The target is a lysozyme from Thalassospira, a member of a class of enzymes that cut bacterial cell walls. The site spans helices and loops, mixing exposed hydrophobic side chains with acidic patches and accessible backbone groups.

Target sequence: MAGQEDAVNNGENPRLTGGGAPVWLGPNPYSADIELDAVVVSEAGEEFIKDLEGYVSEPYKVDDVGNWTVGYGHELTQEEYDSGVYSFVSREFAETLFADDILIAKETVDRFIANNNPNISLSQSQYDALASLAFNSGYPGRFPKLSEAFAQGNHIGVANEFGDITNNGDQGLINRRNAEQALYLSEDYSGIP

The starting design is a three-helix minibinder of 63 residues: MSEKKYTLEELQELASKVRRAYFRRYLAEEDDDENSPGSLKRSLEDDPEMKEFFAILREYFQQ

Computed backbone of the complex, before any changes:
Amino acid sequence: MAGQEDAVNNGENPRLTGGGAPVWLGPNPYSADIELDAVVVSEAGEEFIKDLEGYVSEPYKVDDVGNWTVGYGHELTQEEYDSGVYSFVSREFAETLFADDILIAKETVDRFIANNNPNISLSQSQYDALASLAFNSGYPGRFPKLSEAFAQGNHIGVANEFGDITNNGDQGLINRRNAEQALYLSEDYSGIP
Amino acid sequence: MSEKKYTLEELQELASKVRRAYFRRYLAEEDDDENSPGSLKRSLEDDPEMKEFFAILREYFQQ
Repeated sequence: MAGQEDAVNNGENPRLTGGGAPVWLGPNPYSADIELDAVVVSEAGEEFIKDLEGYVSEPYKVDDVGNWTVGYGHELTQEEYDSGVYSFVSREFAETLFADDILIAKETVDRFIANNNPNISLSQSQYDALASLAFNSGYPGRFPKLSEAFAQGNHIGVANEFGDITNNGDQGLINRRNAEQALYLSEDYSGIP
Repeated sequence: MSEKKYTLEELQELASKVRRAYFRRYLAEEDDDENSPGSLKRSLEDDPEMKEFFAILREYFQQ
């Protein structure tokens, strides 16, 4: 029926050249839940993430060893901070930075799905919850128990493993992980677990 | 010292474009996702051209 032409990268993608495996055939094109390349973070998911991050107009450090942060959770390198270019960030410019950071989070989640369970069935709220985790804590695949549950299609297991990603019990992260669990399991975009 | 040519907003737009271009190049490189947690930010911090760009902007602002 439908072709798979858009996902093929014949022999020129070295990450897919494992011996004997088909090169880049892409995920199942008839998945009923989502198409990986078509999925975006929803508007509700973006608002959920912005509410969790809050808006800050001048750079601050999250903790003594954290990075400078401004806008809606936008992290700065030391050179960016030292340059003074981000010394004041309007709400409007914070939206621009957020849009860029959401694209990074999307690409990060899409890579995690492709690497761990390309045929998984995800709701929009489950995708948005993974995007919120990636936005805050980076590539989800670096958490072994979360990755294992995801590979098994064990959605309750995935949500439960959010609770382990708290940087040794940081209360702000505990609250955030609880909100993301509620989003993943119950479509609760309120940010109040 | 010369007068500043650019507003803060214009420099923010330039910095955003530079960072966005760097990000697109970085994503085109094929990394092992399991071995690259947080690697974009670290890559930005270690890149000599990005360091030079923001050092130039720093001198511009501190005139």

All structures here are computed, and the effects on binding are estimates that no experiment has tested.

Target residues are always marked as such, and all others belong to the binder. In the starting design's first helix, Q12 hydrogen-bonds to the backbone of target V85 and F88, while R19 and R20 form salt bridges with target E80 and D100, respectively. The second helix reaches target N67, T77 and I104, and the third lies along target E79 to V85. Each variant is made from the current lead, initially this design, and compared with it.

What happens with E to K at position 34, F to M at position 54 and R to K at position 58? The predicted effect is negative. In the third helix, F54 rests against target E79, E80 and S83, whereas methionine keeps only target E79, perhaps for lack of a broad, flat ring. K58 loses arginine's contacts with target D82 and S83 in this pose, and loop position 34 has no steady partner either way.

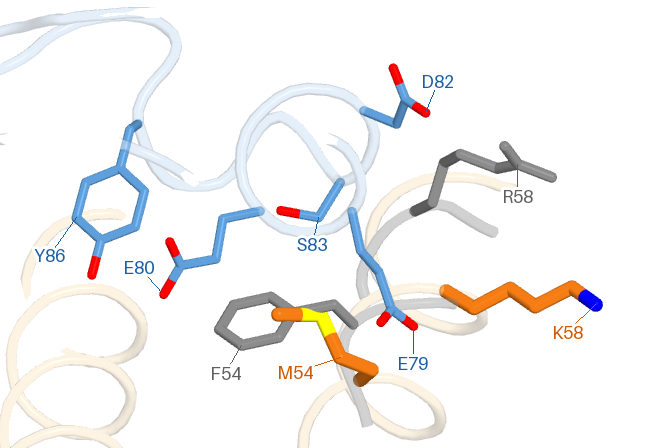
F to M at position 54 and R to K at position 58, with old side chains gray, new ones orange, and target E79, E80, D82, S83 and Y86 blue. Only one of the repeated predictions is pictured each time, with dashes for its possible hydrogen bonds; the text counts only contacts that most of the models share.

How about L to P at position 11, F to Y at position 23 and R to K at position 58? This variant is predicted to be neutral, so the lead stays. Either ring at position 23 meets target I104, and position 11 only grazes target V85. Lysine now preserves the contacts with target D82 and S83, so it can apparently stand in for arginine.

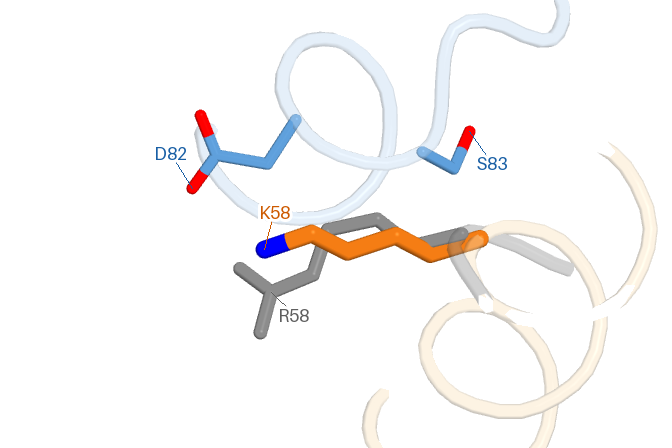
R to K at position 58, beside target D82 and S83.

What follows from D to G at position 33 with R to L at position 58? The result is a poorer predicted binder. Glycine removes the loop's salt bridge to target R111, and leucine touches target S83 but no longer target D82. Both edits remove a charge facing an opposite one, and either could account for the decline.

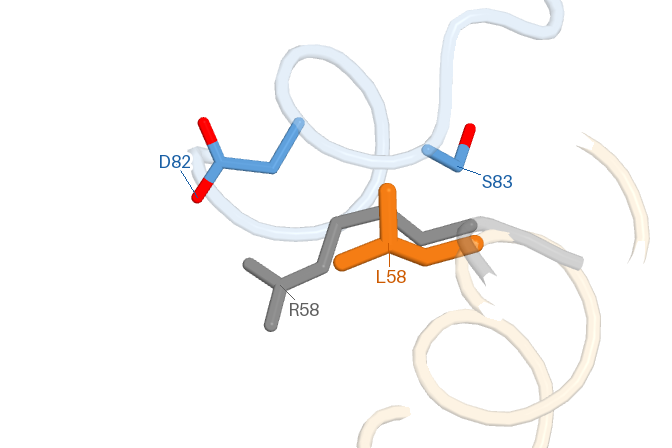
R to L at position 58 near target D82 and S83, with the old binder laid onto the new pose.

And L to D at position 11 with K to P at position 41? The pair is predicted to be strongly deleterious. No reliable complex emerges, so the cause must be inferred. Proline cannot make the hydrogen bond from K41 to target N67 and may distort the second helix, while aspartate puts a charge near hydrophobic target V85.

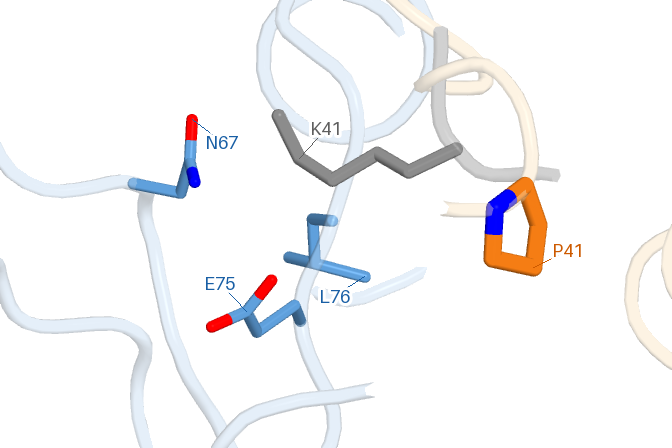
K to P at position 41, laid onto the earlier pose beside target N67, E75 and L76.

What do L to I at position 40 and F to Y at position 61 do? Expected affinity is about unchanged, and neither edit is kept. In the second helix, isoleucine gives up leucine's contact with target I104. Y61 stays against target G84 and trades contact with target V85 for a hydrogen bond to target S87, so gains and losses may cancel.

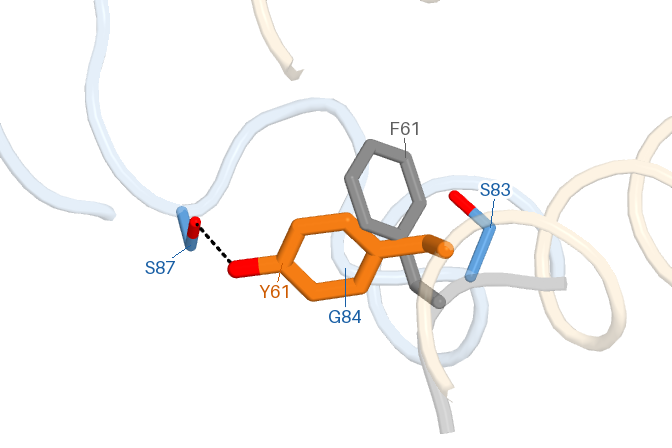
F to Y at position 61 near target S83, G84 and S87, with the old binder laid onto the new pose.

How does the binder take V to T at position 18, F to Y at position 23 and F to L at position 61? It is far less likely to bind, by the model, and cannot be placed with confidence. In the lead, F23 meets target I104 and F61 meets target G84 and V85. V18 has no steady target partner, though a polar threonine might unsettle the binder's own fold.

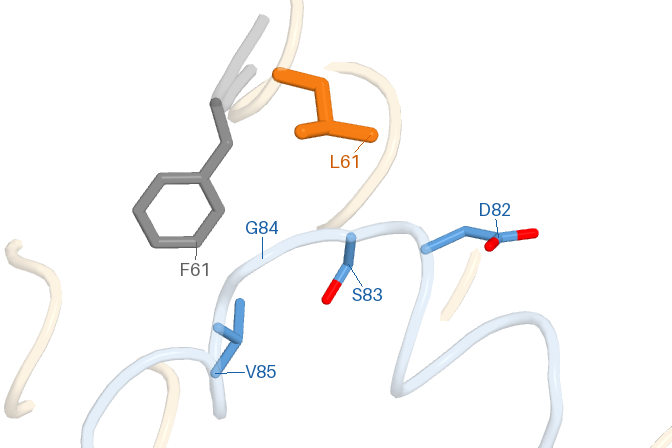
F to L at position 61, with target D82, S83, G84 and V85.

What about L to Y at position 8, Q to Y at position 12 and P to E at position 37? The predicted effect is strongly negative, with no dependable pose. L8 and Q12 both sit against target V85, where two tyrosines may be too bulky, and the glutamine amide that bonds to the target backbone is gone. Replacing P37, which only brushes target R142, could also contribute.

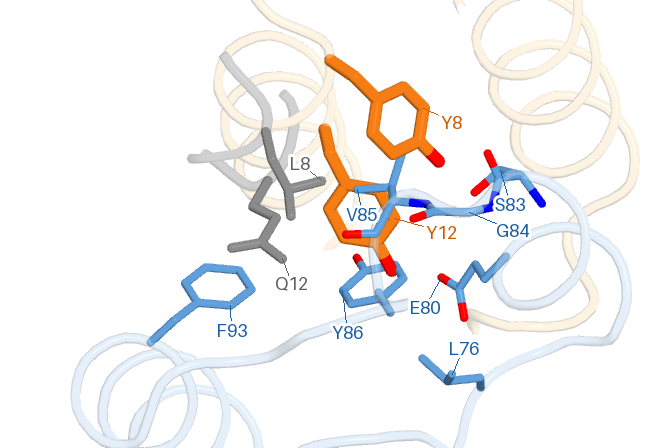
Q to Y at position 12 and L to Y at position 8, laid onto the earlier pose near target V85, Y86 and F93.

Where do E to G at position 34 and F to L at position 61 take the design? They are predicted to be beneficial, and this variant becomes the current lead. Leucine keeps the contacts with target G84 and V85, while G34 lightly touches target R111 and N115. As the pose shifts, A15 settles against target V85, Q12 meets target Y86, and S16 gains a backbone hydrogen bond to that tyrosine. This closer fit may explain the gain, though neither edit is isolated. With Y23 and L61 each tolerated in some variant, suspicion for their earlier joint failure falls on T18.

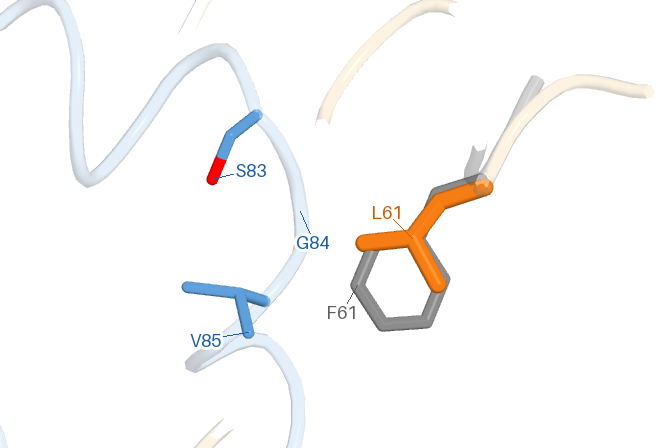
F to L at position 61 near target S83, G84 and V85, with the old binder laid onto the new pose.

What comes of L to Y at position 14, A to M at position 15 and P to L at position 37? They are expected to reduce affinity. Position 14 stays off the interface, and L37 loses proline's packing against target R111 and Y139. M15 still reaches target V85, but its bulk may displace the first helix, since the hydrogen bonds from S16 to target Y86 and from R19 to target E75 disappear.

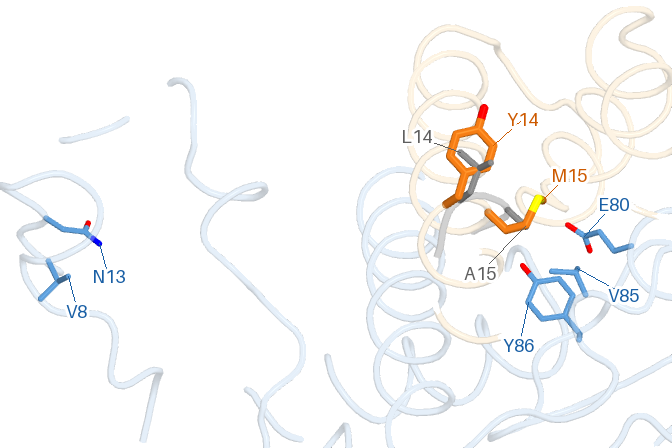
A to M at position 15 and L to Y at position 14, with target residues including E80, V85 and Y86.

How do Q to V at position 12 and R to L at position 19 fare? They give a much poorer predicted binder, with no trustworthy placement. These hydrocarbon side chains cannot reproduce glutamine's hydrogen bonds or arginine's links to target E80 and the backbone of target E75. The first helix plausibly loses its polar anchors.

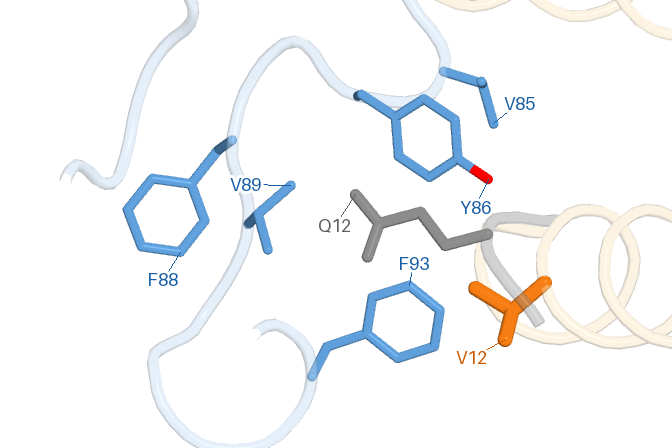
Q to V at position 12, laid onto the earlier pose near target V85, Y86, F88 and F93.

What if Q to V at position 12 comes with L to W at position 11 and D to W at position 31? Predicted binding again falls sharply, and the pose is uncertain. R19 is intact, which points toward the shared loss of Q12. However, W31 also forfeits a loop salt bridge to target R111, and W11 adds bulk near target V85.

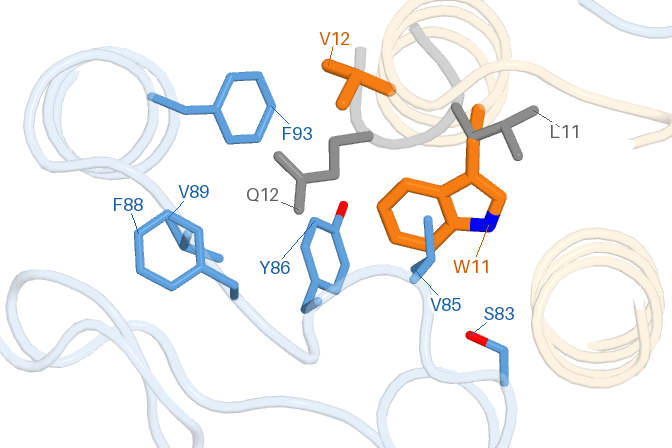
Q to V at position 12 and L to W at position 11, laid onto the earlier pose near target V85, Y86 and F88.

What is the effect of F to A at position 23, N to Y at position 35 and R to K at position 58? The predicted effect is positive, and all three edits carry forward. N35 has no steady partner, but Y35 forms a backbone-to-backbone hydrogen bond with target Y139, so its ring may help by positioning the loop. A23 largely withdraws from target I104, which L27 now covers, and K58 retains target D82 and S83.

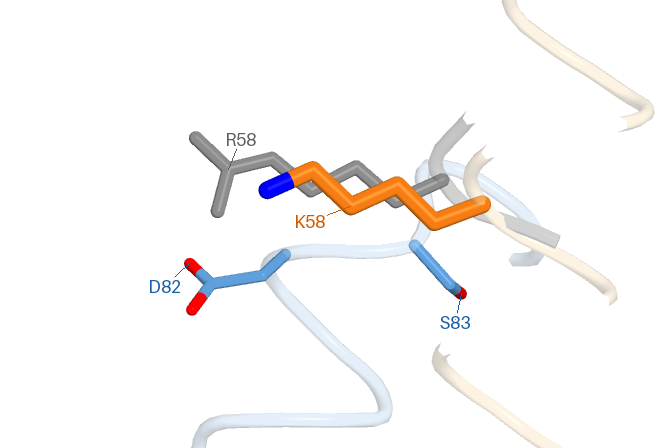
R to K at position 58, alongside target D82 and S83.

And K to L at position 4 with A to G at position 15? These are expected to reduce affinity greatly. Position 4 hardly engages the target before or after. Glycine removes the methyl group resting on target V85 and may loosen the first helix, where S16 loses its bond to target Y86 and L27 leaves target I104.

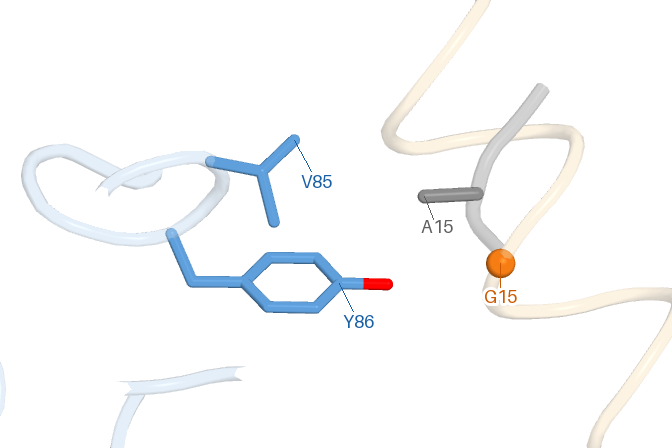
A to G at position 15, beside target V85 and Y86.

What do K to R at position 4 and A to G at position 21 bring? The variant is much less likely to bind, by the model, which finds no convincing complex. Contacts do not explain this, as K4 only skims target E5 and A21 has no steady partner. Glycine may destabilize the first helix.

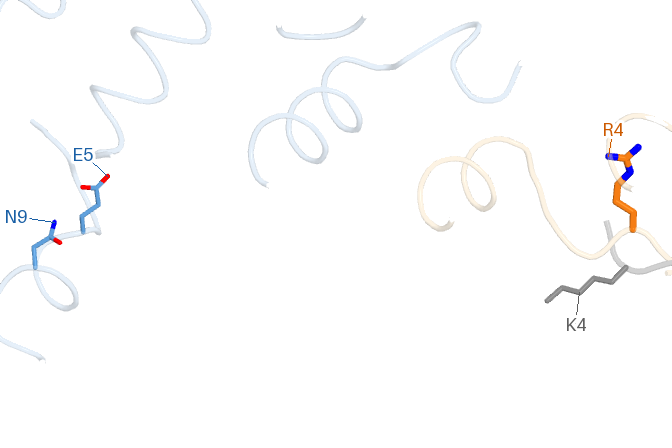
K to R at position 4, with target E5 and N9.

How about S to E at position 39 and K to T at position 41, both in the second helix? The pair is expected to enhance affinity and joins the current lead. Where lysine bonds to target N67, the shorter threonine hydrogen-bonds to target E75 and rests against target T77. E39 comes only marginally into contact with target R142. In the loop, D32 gains a salt bridge to target R111 and Y35 meets target T108, so the benefit may be spread out.

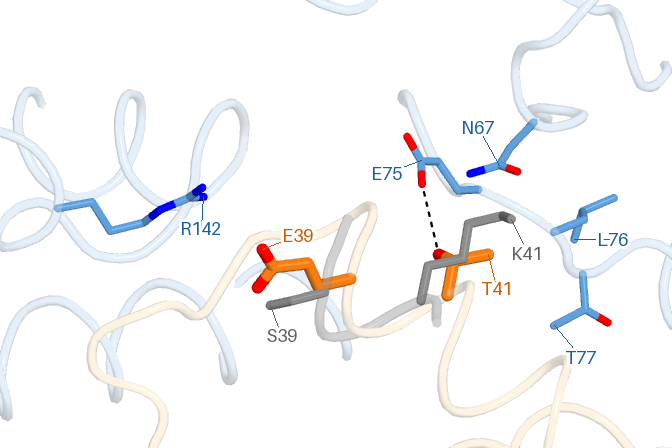
K to T at position 41 and S to E at position 39, with target N67, E75, T77 and R142.

What happens with A to P at position 15 and L to V at position 44? The combination is predicted to be highly deleterious and yields no reliable pose. L44 is only loosely in touch with target T77, whereas A15 sits against target V85 in mid-helix. Proline lacks the backbone hydrogen a helix needs there, making it the likelier cause.

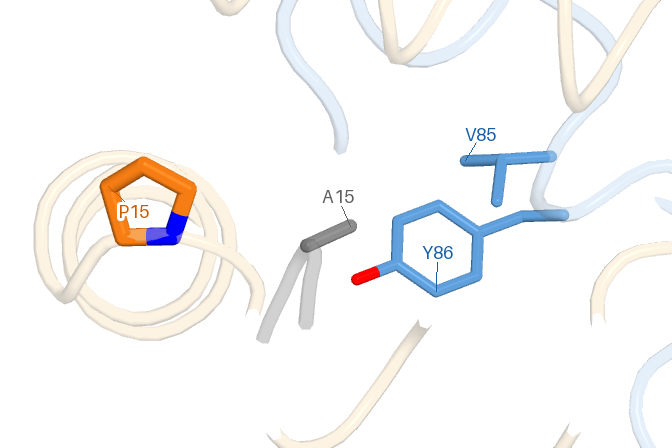
A to P at position 15, laid onto the earlier pose beside target V85 and Y86.

How does the design respond to Q to I at position 12 and K to H at position 51? It becomes a far poorer predicted binder. H51 keeps the third helix's contact with target E79 and adds a hydrogen bond to it. Isoleucine still lies against target V85 and F93 but loses the bonds to the target backbone, suggesting that hydrophobic contact alone is insufficient at position 12.

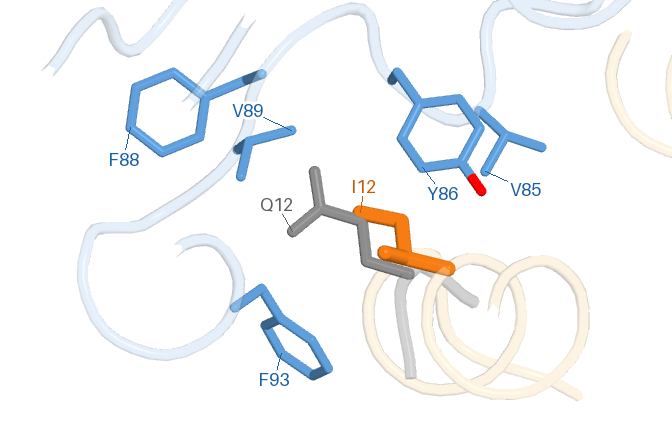
Q to I at position 12, among target V85, Y86, F88 and F93.

What of L to A at position 11 and L to A at position 44? They are predicted to be neutral, and the lead stands. Both leucines are marginal to the interface, which may be why they can be trimmed. A11 now sits against target V85, A15 moves from there to target Y86, and A44 still just grazes target T77.

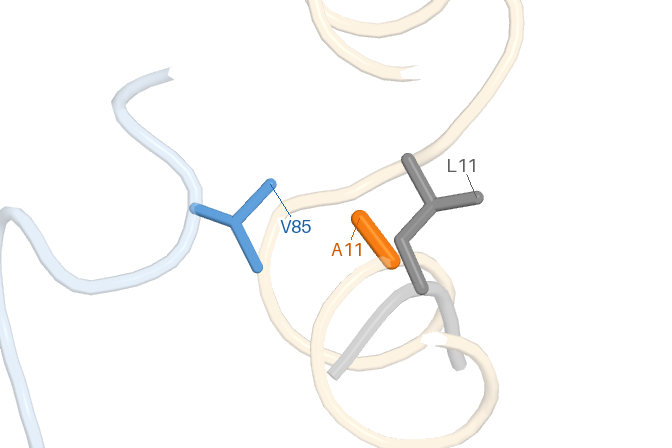
L to A at position 11, next to target V85.

The best design, a far better predicted binder than the start and one with a confidently modeled interface, carries A23, G34, Y35, E39, T41, K58 and L61: MSEKKYTLEELQELASKVRRAYARRYLAEEDDDGYSPGELTRSLEDDPEMKEFFAILKEYLQQ

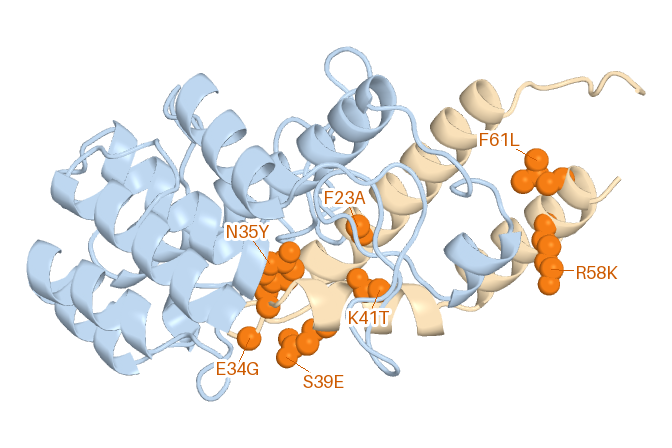
The final complex, with the target pale blue, the binder pale orange and side chains that differ from the start as orange spheres.

The predictions favor a binder that surrounds target V85 with aliphatic side chains, here L8, A15, L57 and L61, and secures the neighboring backbone through glutamine at position 12. Every variant replacing that glutamine fares far worse, although each carries other edits too. Alanine appears to suit position 15 by being both small and helix-forming. Across the acidic surface, the favored design uses R19 and R20 for salt bridges, K51 and K58 beside target E79 and D82, an aromatic ring at position 54, and a hydrogen-bonding threonine at position 41. Its loop offers an aspartate to target R111 and lays Y35 against target I104, T108, G138 and Y139.

Positions 23 and 61 need not be aromatic. The predictions argue against swapping the polar anchors for hydrophobic residues, stripping the loop of aspartates that pair with target R111, and placing glycine at position 15 or 21 or proline at position 15 or 41.